# A nanobody against a bacterial response regulator

Our starting design is a nanobody that sits against a helical surface of a response regulator from an Anaerolineae bacterium, using all three CDR loops and part of its framework.

The target sequence: MRTYIVTDQPQLQSAIQFLLDHQPHFSVVDSIDQKNFILPQIEAAPPELILLDWDMLGQATIELLEMLSLLEEQPKVLVFSLRPEVERVALQAGANVFICKSDSPEKLVKVLRKLIEPEIQP

The starting nanobody: DVQLVESGGGLVQPGGSLRLSCAASESISDIDTMAWYRQGPGEQRELVAVIWGSGTAKYADSVKGRFTISRDNAKNMVYLLMSNLRPEDTAVYYCNRPLDGPWGQGTQVTVSS

Folding the sequences together gives this model.
């Protein structure tokens, strides 16, 4: 999956980059650390997956998710935050999965696997 | 920060048309994405239309086929042409660069019931 990392925290970007470089099926192709470059870059080179830092954009994250929903080929979106209460809002706005920044790297890998698995019917 | 001023709202009958204008205080880059939003009484602000830097336009399902977004970067203007207006289109309409703040005062559109 062609993957964008969207965060303004360089240490977090590097940690996620390192983790994904050791995972099959994921390729980090861009990292975006300024909000005004998010939409131009997504249009110019559409990703398949976005790892999106809620704590960078705050409530504007909802706006970004809404704009992504208008694309013909919508990327999958993992939202991450220090604030676990954000999960419901992020999923309701269109995120595919959520992870708390305090969660282990193993949980990030587990959550990412859900994005490549077929949806399980009840 | 770009300051954006909306105008062109008013009272119209159902089925009518309006053209909203958005004037930017400084040049809008040809890579900037621009958008129109609306907020009805007691509602959350919602995205109505977006025009990407490429000129590609996308619309919310509720307005698709009735509204047209356009831009004129030489004049620092963004427009929203609204046709076949319905009472549920009644709202304050805002223009903005997405993910950017703060919001302007907007322009009121009222479609008579």
């Amino acid at each position: 999956m062609r993957t964008y990392i969207v965060t303004d925290q360089p240490q977090l970007q590097s940690a996620i980059q390192f983790l994904l470089d050791h995972q099959p099926h994921f390729s980090v192709v861009d990292s975006i650390d300024q909000k005004n470059f998010i939409l131009p870059q997504i249009e110019a080179a559409p990703p398949e997956l976005i790892l999106l830092d809620w704590d960078m954009l705050g409530q504007a994250t909802i706006e970004l998710l809404e704009m992504l929903s208008l694309l013909e080929e919508q990327p999958k979106v993992l939202v991450f935050s220090l604030r676990p209460e954000v999960e419901r809002v992020a999923l309701q706005a269109g995120a595919n999965v959520f992870i708390c920044k305090s969660d282990s790297p193993e949980k990030l890998v587990k959550v990412l696997r859900k994005l490549i698995e077929p949806e399980i019917q009840p | 920060d770009v300051q954006l001023v909306e105008s062109g709202g008013g009272l119209v009958q159902p089925g009518g048309s309006l053209r909203l204008s958005c004037a930017a205080s400084e040049s809008i880059s040809d890579i900037d994405t621009m958008a129109w939003y609306r907020q009805g009484p007691g509602e959350q602000r919602e995205l109505v239309a977006v025009i990407w830097g490429s000129g590609t336009a996308k619309y919310a399902d509720s307005v698709k086929g009735r509204f047209t977004i356009s831009r004129d970067n030489a004049k620092n203007m963004v427009y929203l042409l609204m046709s076949n207006l319905r009472p549920e289109d009644t709202a304050v309409y805002y223009c903005n660069r997405p993910l950017d703040g703060p919001w302007g005062q907007g322009t009121q559109v009222t479609v008579s019931s």

Every structure and binding outcome here comes from computation, not measurement. Residues are numbered sequentially along each chain, without an antibody numbering scheme.

In CDR3, the binder's L99 nestles among the target's I38, L39, A60, E63 and L64, while its P98 touches the target's L39 and M67 and its D100 forms a salt bridge with the target's K35. In CDR2, W52 lies across the target's L39, E43 and L71, and S54 hydrogen-bonds to that glutamate. CDR1 contributes T33, against the target's L39, and the framework meets the target from E63 to L70.

We edit only the binder, always working from the baseline, the best design so far.

## The CDR loops against the helices

We begin with T33I, T56K, P98Y and L99Q, which together are expected to weaken binding greatly. No reliable pose emerges, so we cannot trace new contacts. Putting a polar glutamine into the leucine's largely hydrophobic site is a plausible cost, but any of the edits could contribute.

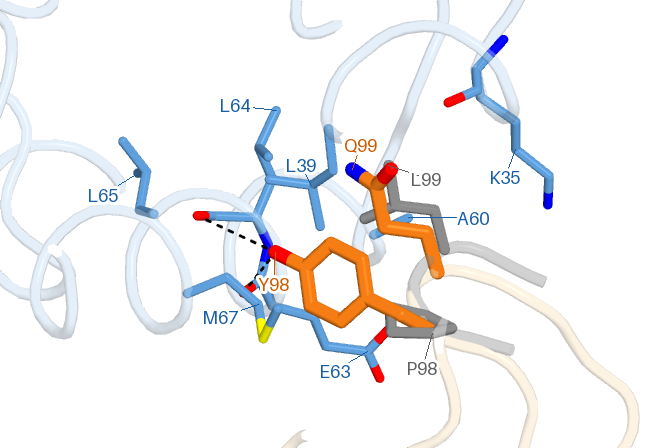
L99Q and P98Y near the target's L39, E63 and M67, with old side chains in gray, new ones in orange and target residues in blue. Here and below, any dashes link polar atoms that lie close in one sampled model; only those that persist from model to model count as bonds in the text.

With W52I, S54D and Y59N, the predicted grip on the target loosens sharply. Again the binder finds no convincing placement. Isoleucine lacks the broad ring that covered the target's L39 and L71, and aspartate may repel the target's E43, which serine had hydrogen-bonded.

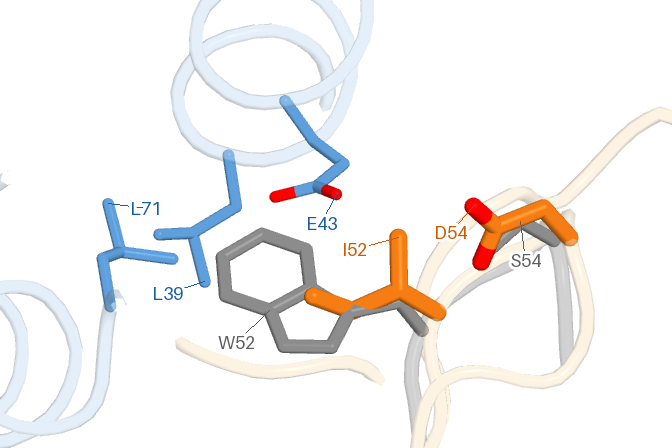
W52I and S54D beside the target's L39, E43 and L71.

The modelled interaction of the W52R, S54D and P98I variant loses a great deal of strength against the baseline. Its pose is uncertain too. Arginine could in principle pair with the target's E43, but it is probably a poor substitute for a ring over the neighboring leucines, and the suspect aspartate is back.

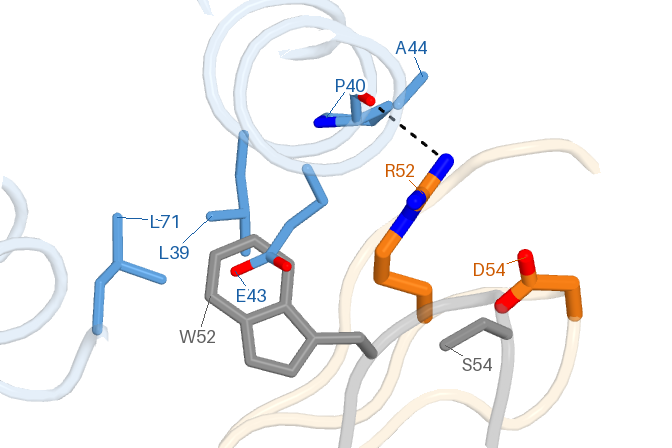
W52R and S54D near the target's L39, E43 and L71.

Combining Y59K, L99N and D100A is expected to make binding much weaker. We have no trustworthy pose to inspect. Still, alanine cannot keep the salt bridge to the target's K35, and asparagine seems ill suited to the space between the target's L39 and L64.

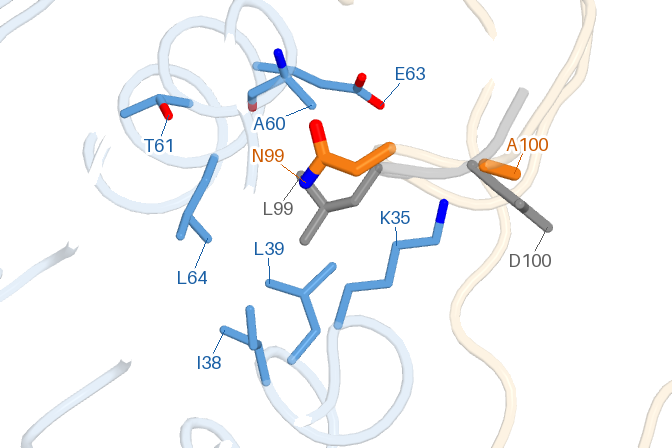
L99N and D100A, laid onto the earlier design's pose, near the target's K35, L39 and L64.

## Around the target's L39 and M67

With S54R, Y59F and P98F, the predicted grip neither tightens nor loosens appreciably. The binder's F98 extends the proline's contacts to the target's E63 and L64, and R54 lies along the target's E43 and A44. However, the binder's L99 loses the target's I38 and L39 and its backbone hydrogen bond to E63. Gains and losses may cancel, and we keep the baseline.

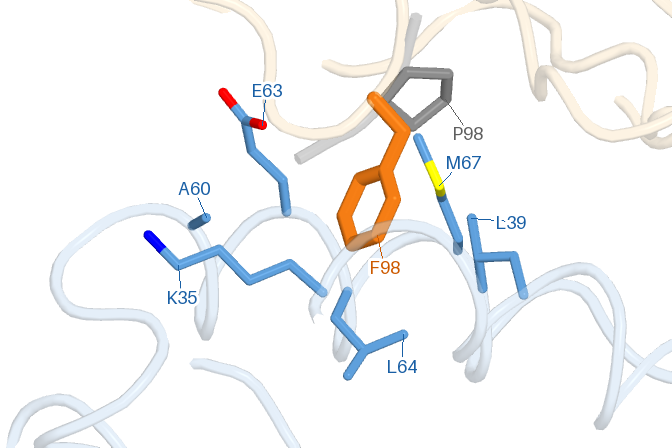
P98F among the target's L39, E63, L64 and M67.

Next come T33Y and W52T, and the computed interaction loses strength. The binder's Y33 keeps the target's L39 and reaches E43. Its T52 hydrogen-bonds to that glutamate but gives up the target's L39 and L71, suggesting that a polar contact does not repay the lost hydrophobic cover.

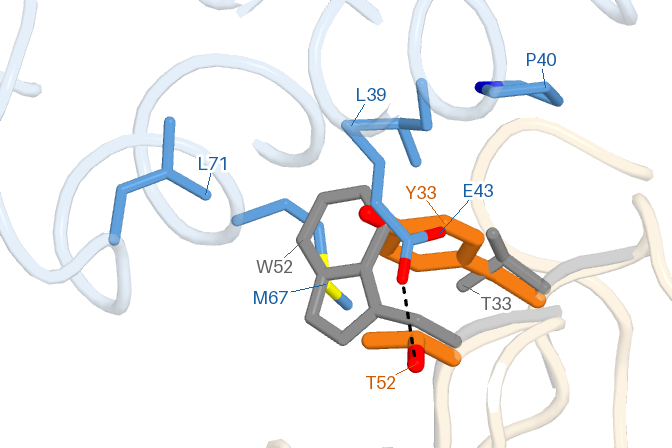
T33Y and W52T near the target's L39, E43 and L71.

T56H, K58M and P98H are expected to leave binding about as is. The binder's M58 adds the target's L71 to its contact with L70, while H56 makes no lasting contact. Its H98 trades the target's L39 and M67 for N36. The proline's packing appears replaceable, but these edits are not carried forward.

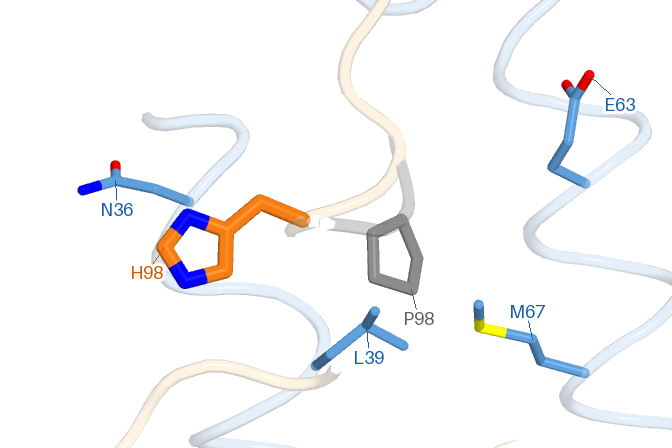
P98H near the target's N36, L39 and M67.

With V50T, K58R and D100Y, the predicted grip tightens. The binder's T50 and R58 keep their predecessors' contacts with the target's M67 and L70, respectively. Its Y100 replaces the salt bridge by resting on the target's K35 and N36 and hydrogen-bonding to the N36 backbone. The binder's L99 also gains a backbone hydrogen bond to the target's K35, and its T33 and W52 reach M67. Tyrosine's mix of ring and hydroxyl may suit this polar edge, though no edit is isolated. All three enter the baseline.

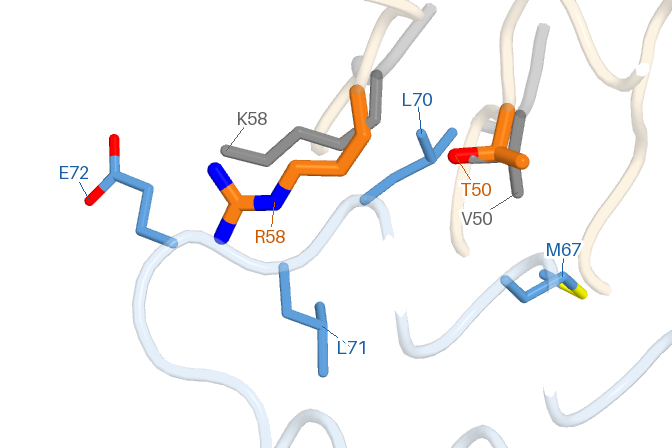
K58R and V50T beside the target's M67, L70 and L71.

The modelled interaction of the T33V and N96H variant gains strength over that baseline. Valine keeps threonine's contacts with the target's L39 and M67, offering these nonpolar partners a methyl in place of a hydroxyl. Histidine hydrogen-bonds to the target's E63, which asparagine only grazed. Either change could help, and we carry both forward.

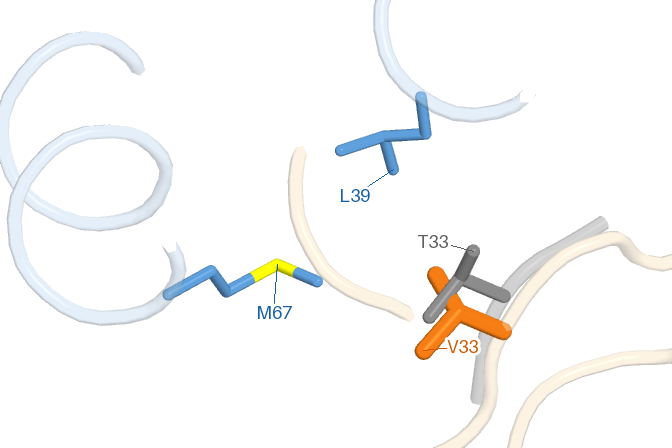
T33V against the target's L39 and M67.

## CDR3 and its neighbors, from the target's K35 to E63

L99Y with Y100E is expected to weaken binding. The binder's Y99 retains the leucine's packing partners but loses its backbone hydrogen bond to the target's K35. Its E100 finds no stable partner, even with that lysine nearby. Opposite charge alone seems not to replace the tyrosine's packing.

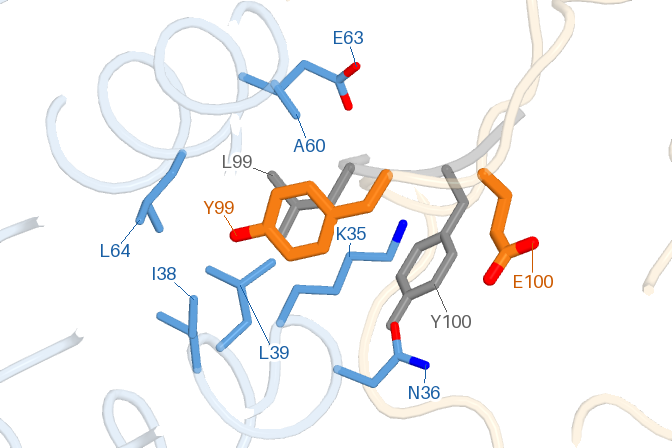
L99Y and Y100E near the target's K35, N36, L39 and L64.

With H96N and P98L, the predicted grip loosens. Leucine reaches more of the target than proline did, adding L39 and E63 to M67. But asparagine loses the hydrogen bond to the target's E63, and the binder's V33 slips off M67. The missing bond is a reasonable suspect.

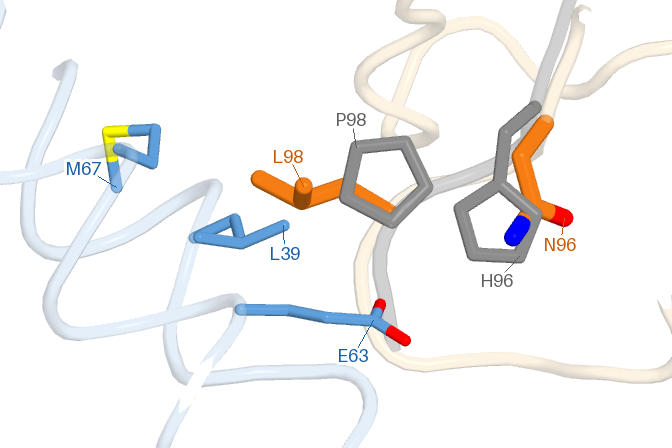
P98L and H96N near the target's L39, E63 and M67.

For V33I, Y59F and H96N, the computed interaction falls far below the baseline. Isoleucine touches the same target residues as valine, L39 and M67, and binder position 59 remains peripheral. Hydrogen bonds from positions 96 and 54 to the target's E63 and E43 disappear, although R58 gains a salt bridge to E43. This again points toward the histidine mattering, but the contacts do not explain so large a drop.

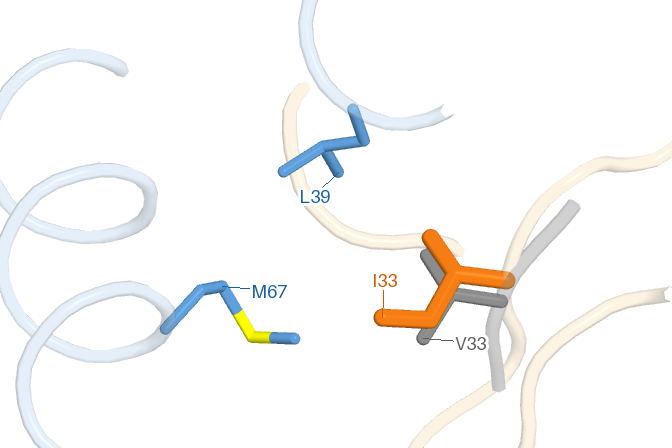
V33I against the target's L39 and M67.

## Across the interface, from the target's F37 to L71

I31L, W52F, R58K and P98L together are expected to improve binding. The binder's L31 settles on the target's F37 and P40, where isoleucine had no lasting contact. Phenylalanine preserves tryptophan's packing on the target's L39, E43 and M67. The restored lysine adds the target's M67, L98 adds its L39, and the binder's T56 now hydrogen-bonds to E43. Broader hydrophobic coverage plausibly helps, and all four edits join the baseline. Notice that P98L fared differently when paired with H96N, so we cannot judge it alone.

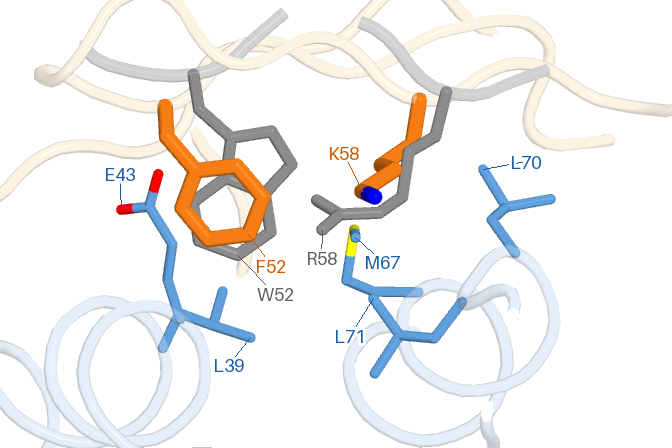
W52F and R58K near the target's L39, E43, M67 and L70.

With L31N, F52W and L99F, the predicted grip loosens. Asparagine keeps the target's P40 but loses F37. Both new aromatics retain their predecessors' contacts, and the binder's F99 even adds the target's I38. Yet the binder's T50 and K58 come off the target's M67, so the extra bulk may disturb the overall seating.

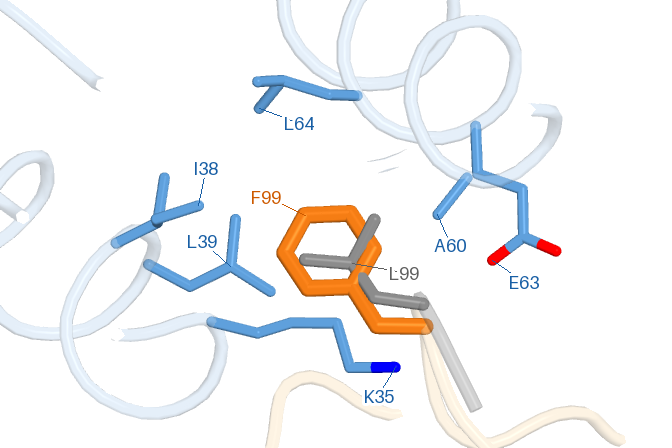
L99F among the target's K35, I38, L39 and L64.

The modelled interaction of the L31D, F52V, K58H and L99G variant loses much of the baseline's strength. Glycine keeps a backbone hydrogen bond to the target's E63 but has no side chain to fill the leucine's site. Valine gives up the target's L39 and M67, and aspartate loses its P40. Histidine's new hydrogen bond to the target's E43 apparently cannot compensate.

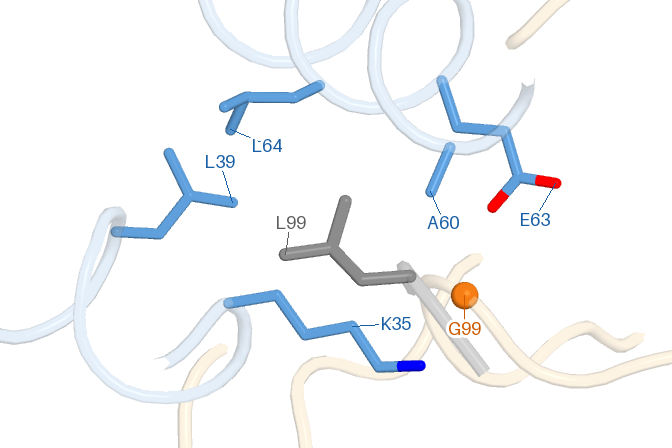
L99G near the target's L39, A60, E63 and L64.

L31Y, F52N and H96Y are expected to weaken binding substantially. The binder's Y96 still hydrogen-bonds to the target's E63, but Y31 loses the target's F37. Its N52 bonds to the target's E43 while abandoning L39 and M67, and the binder's S54 and T56 lose their own bonds to E43. The ring at position 52 may therefore help hold its neighbors in place.

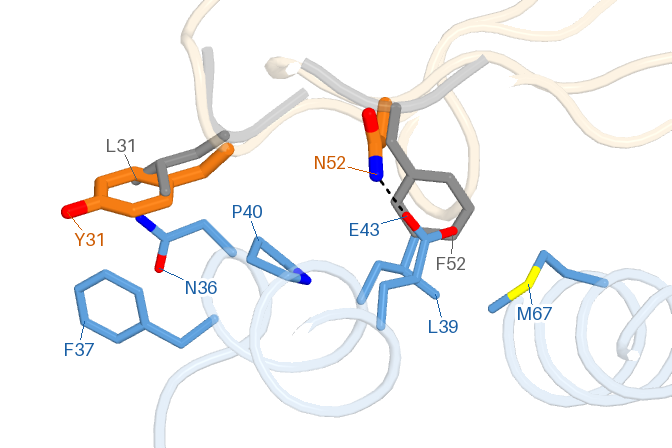
F52N and L31Y near the target's F37, L39, P40 and E43.

With L31S and F52P, the predicted grip slackens. Serine loses the target's F37 and only brushes P40, while proline keeps only the target's E43. The binder's S54 and T56 again lose their hydrogen bonds, consistent with that supporting role for the ring.

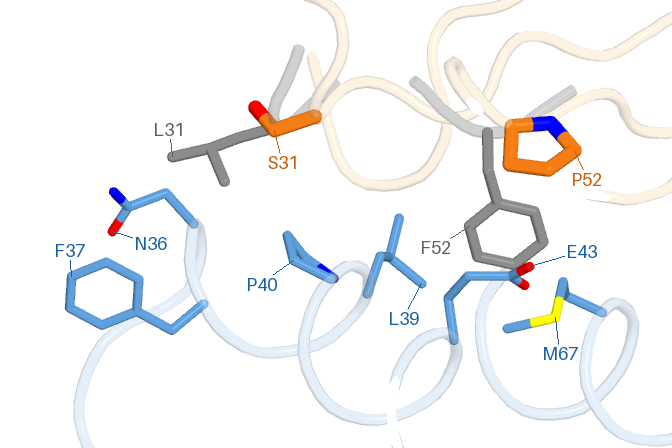
F52P and L31S near the target's F37, P40, E43 and M67.

For S54M, L99S and Y100L, the computed interaction is far weaker than the baseline's. Methionine touches the target's E43 without serine's hydrogen bond. The binder's S99 loses all the leucine's packing, and L100 gives up the tyrosine's hold on the target's K35 and N36. Moving a leucine one position along seems no substitute for filling its original site.

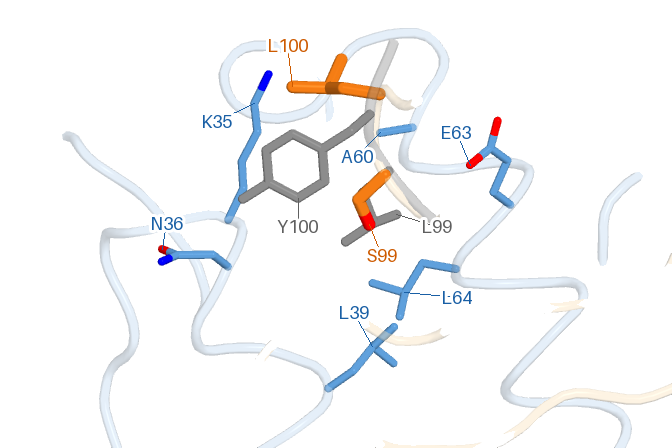
L99S and Y100L near the target's K35, N36, L39 and L64.

T56H with L99E is expected to weaken binding greatly. Histidine touches the target's E43 but loses threonine's hydrogen bond. Glutamate keeps the backbone bonds to the target's K35 and E63, yet stops packing against its L39, E63 and L64. A negative charge in a largely hydrophobic site, next to the target's E63, is the likely problem.

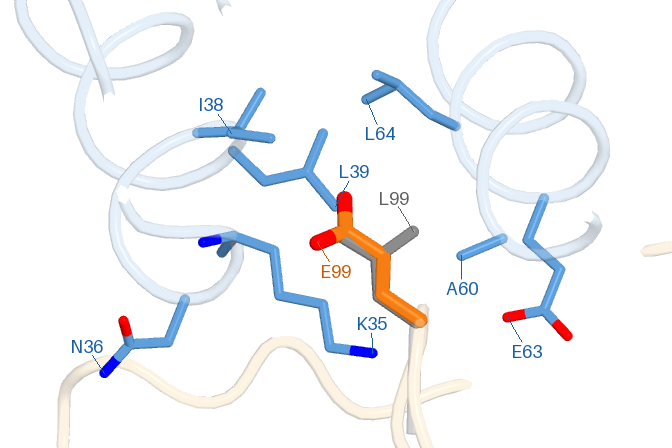
L99E near the target's K35, L39, E63 and L64.

## What this target wants from a binder

The best design carries I31L, T33V, V50T, W52F, N96H, P98L and D100Y, with position 58 back at lysine. It is predicted to bind far better than the start, through a confidently modelled interface.

Its sequence: DVQLVESGGGLVQPGGSLRLSCAASESISDLDVMAWYRQGPGEQRELVATIFGSGTAKYADSVKGRFTISRDNAKNMVYLLMSNLRPEDTAVYYCHRLLYGPWGQGTQVTVSS

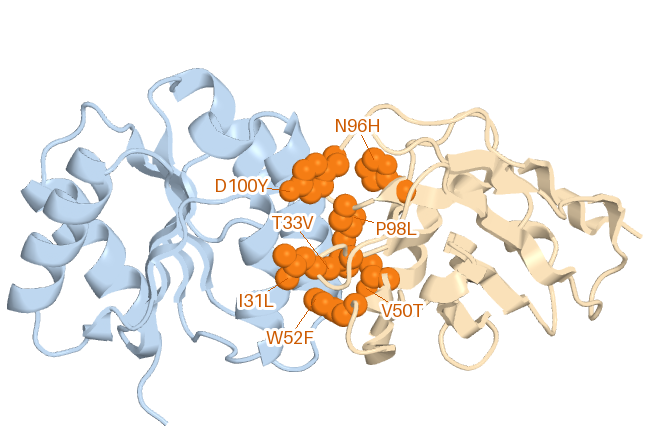
The whole final complex, with the target in pale blue, the binder in pale orange and side chains that differ from the start as orange spheres.

Because edits always come in groups, our advice for individual positions is inference. The predictions favor hydrophobic cover over the target's L39, L64 and M67. Binder position 99 seems to need leucine, since every design with a smaller, polar, charged or aromatic replacement fares worse. Position 52 favors an aromatic ring, phenylalanine or tryptophan. Around them, the binder's V33, L47, T50, K58 and L98 extend the packing, and its L31 covers the target's F37 and P40.

At the edges, the predictions favor hydrogen-bond donors: the binder's S54 and T56 for the target's E43, its H96 for the target's E63, and its Y100 for the backbone of the target's N36, with the ring lying against K35.

They argue against acidic side chains at binder positions 54 and 99, against trading the ring at 52 for a polar contact, and against added bulk at 33 or 99, even when it touches more of the target.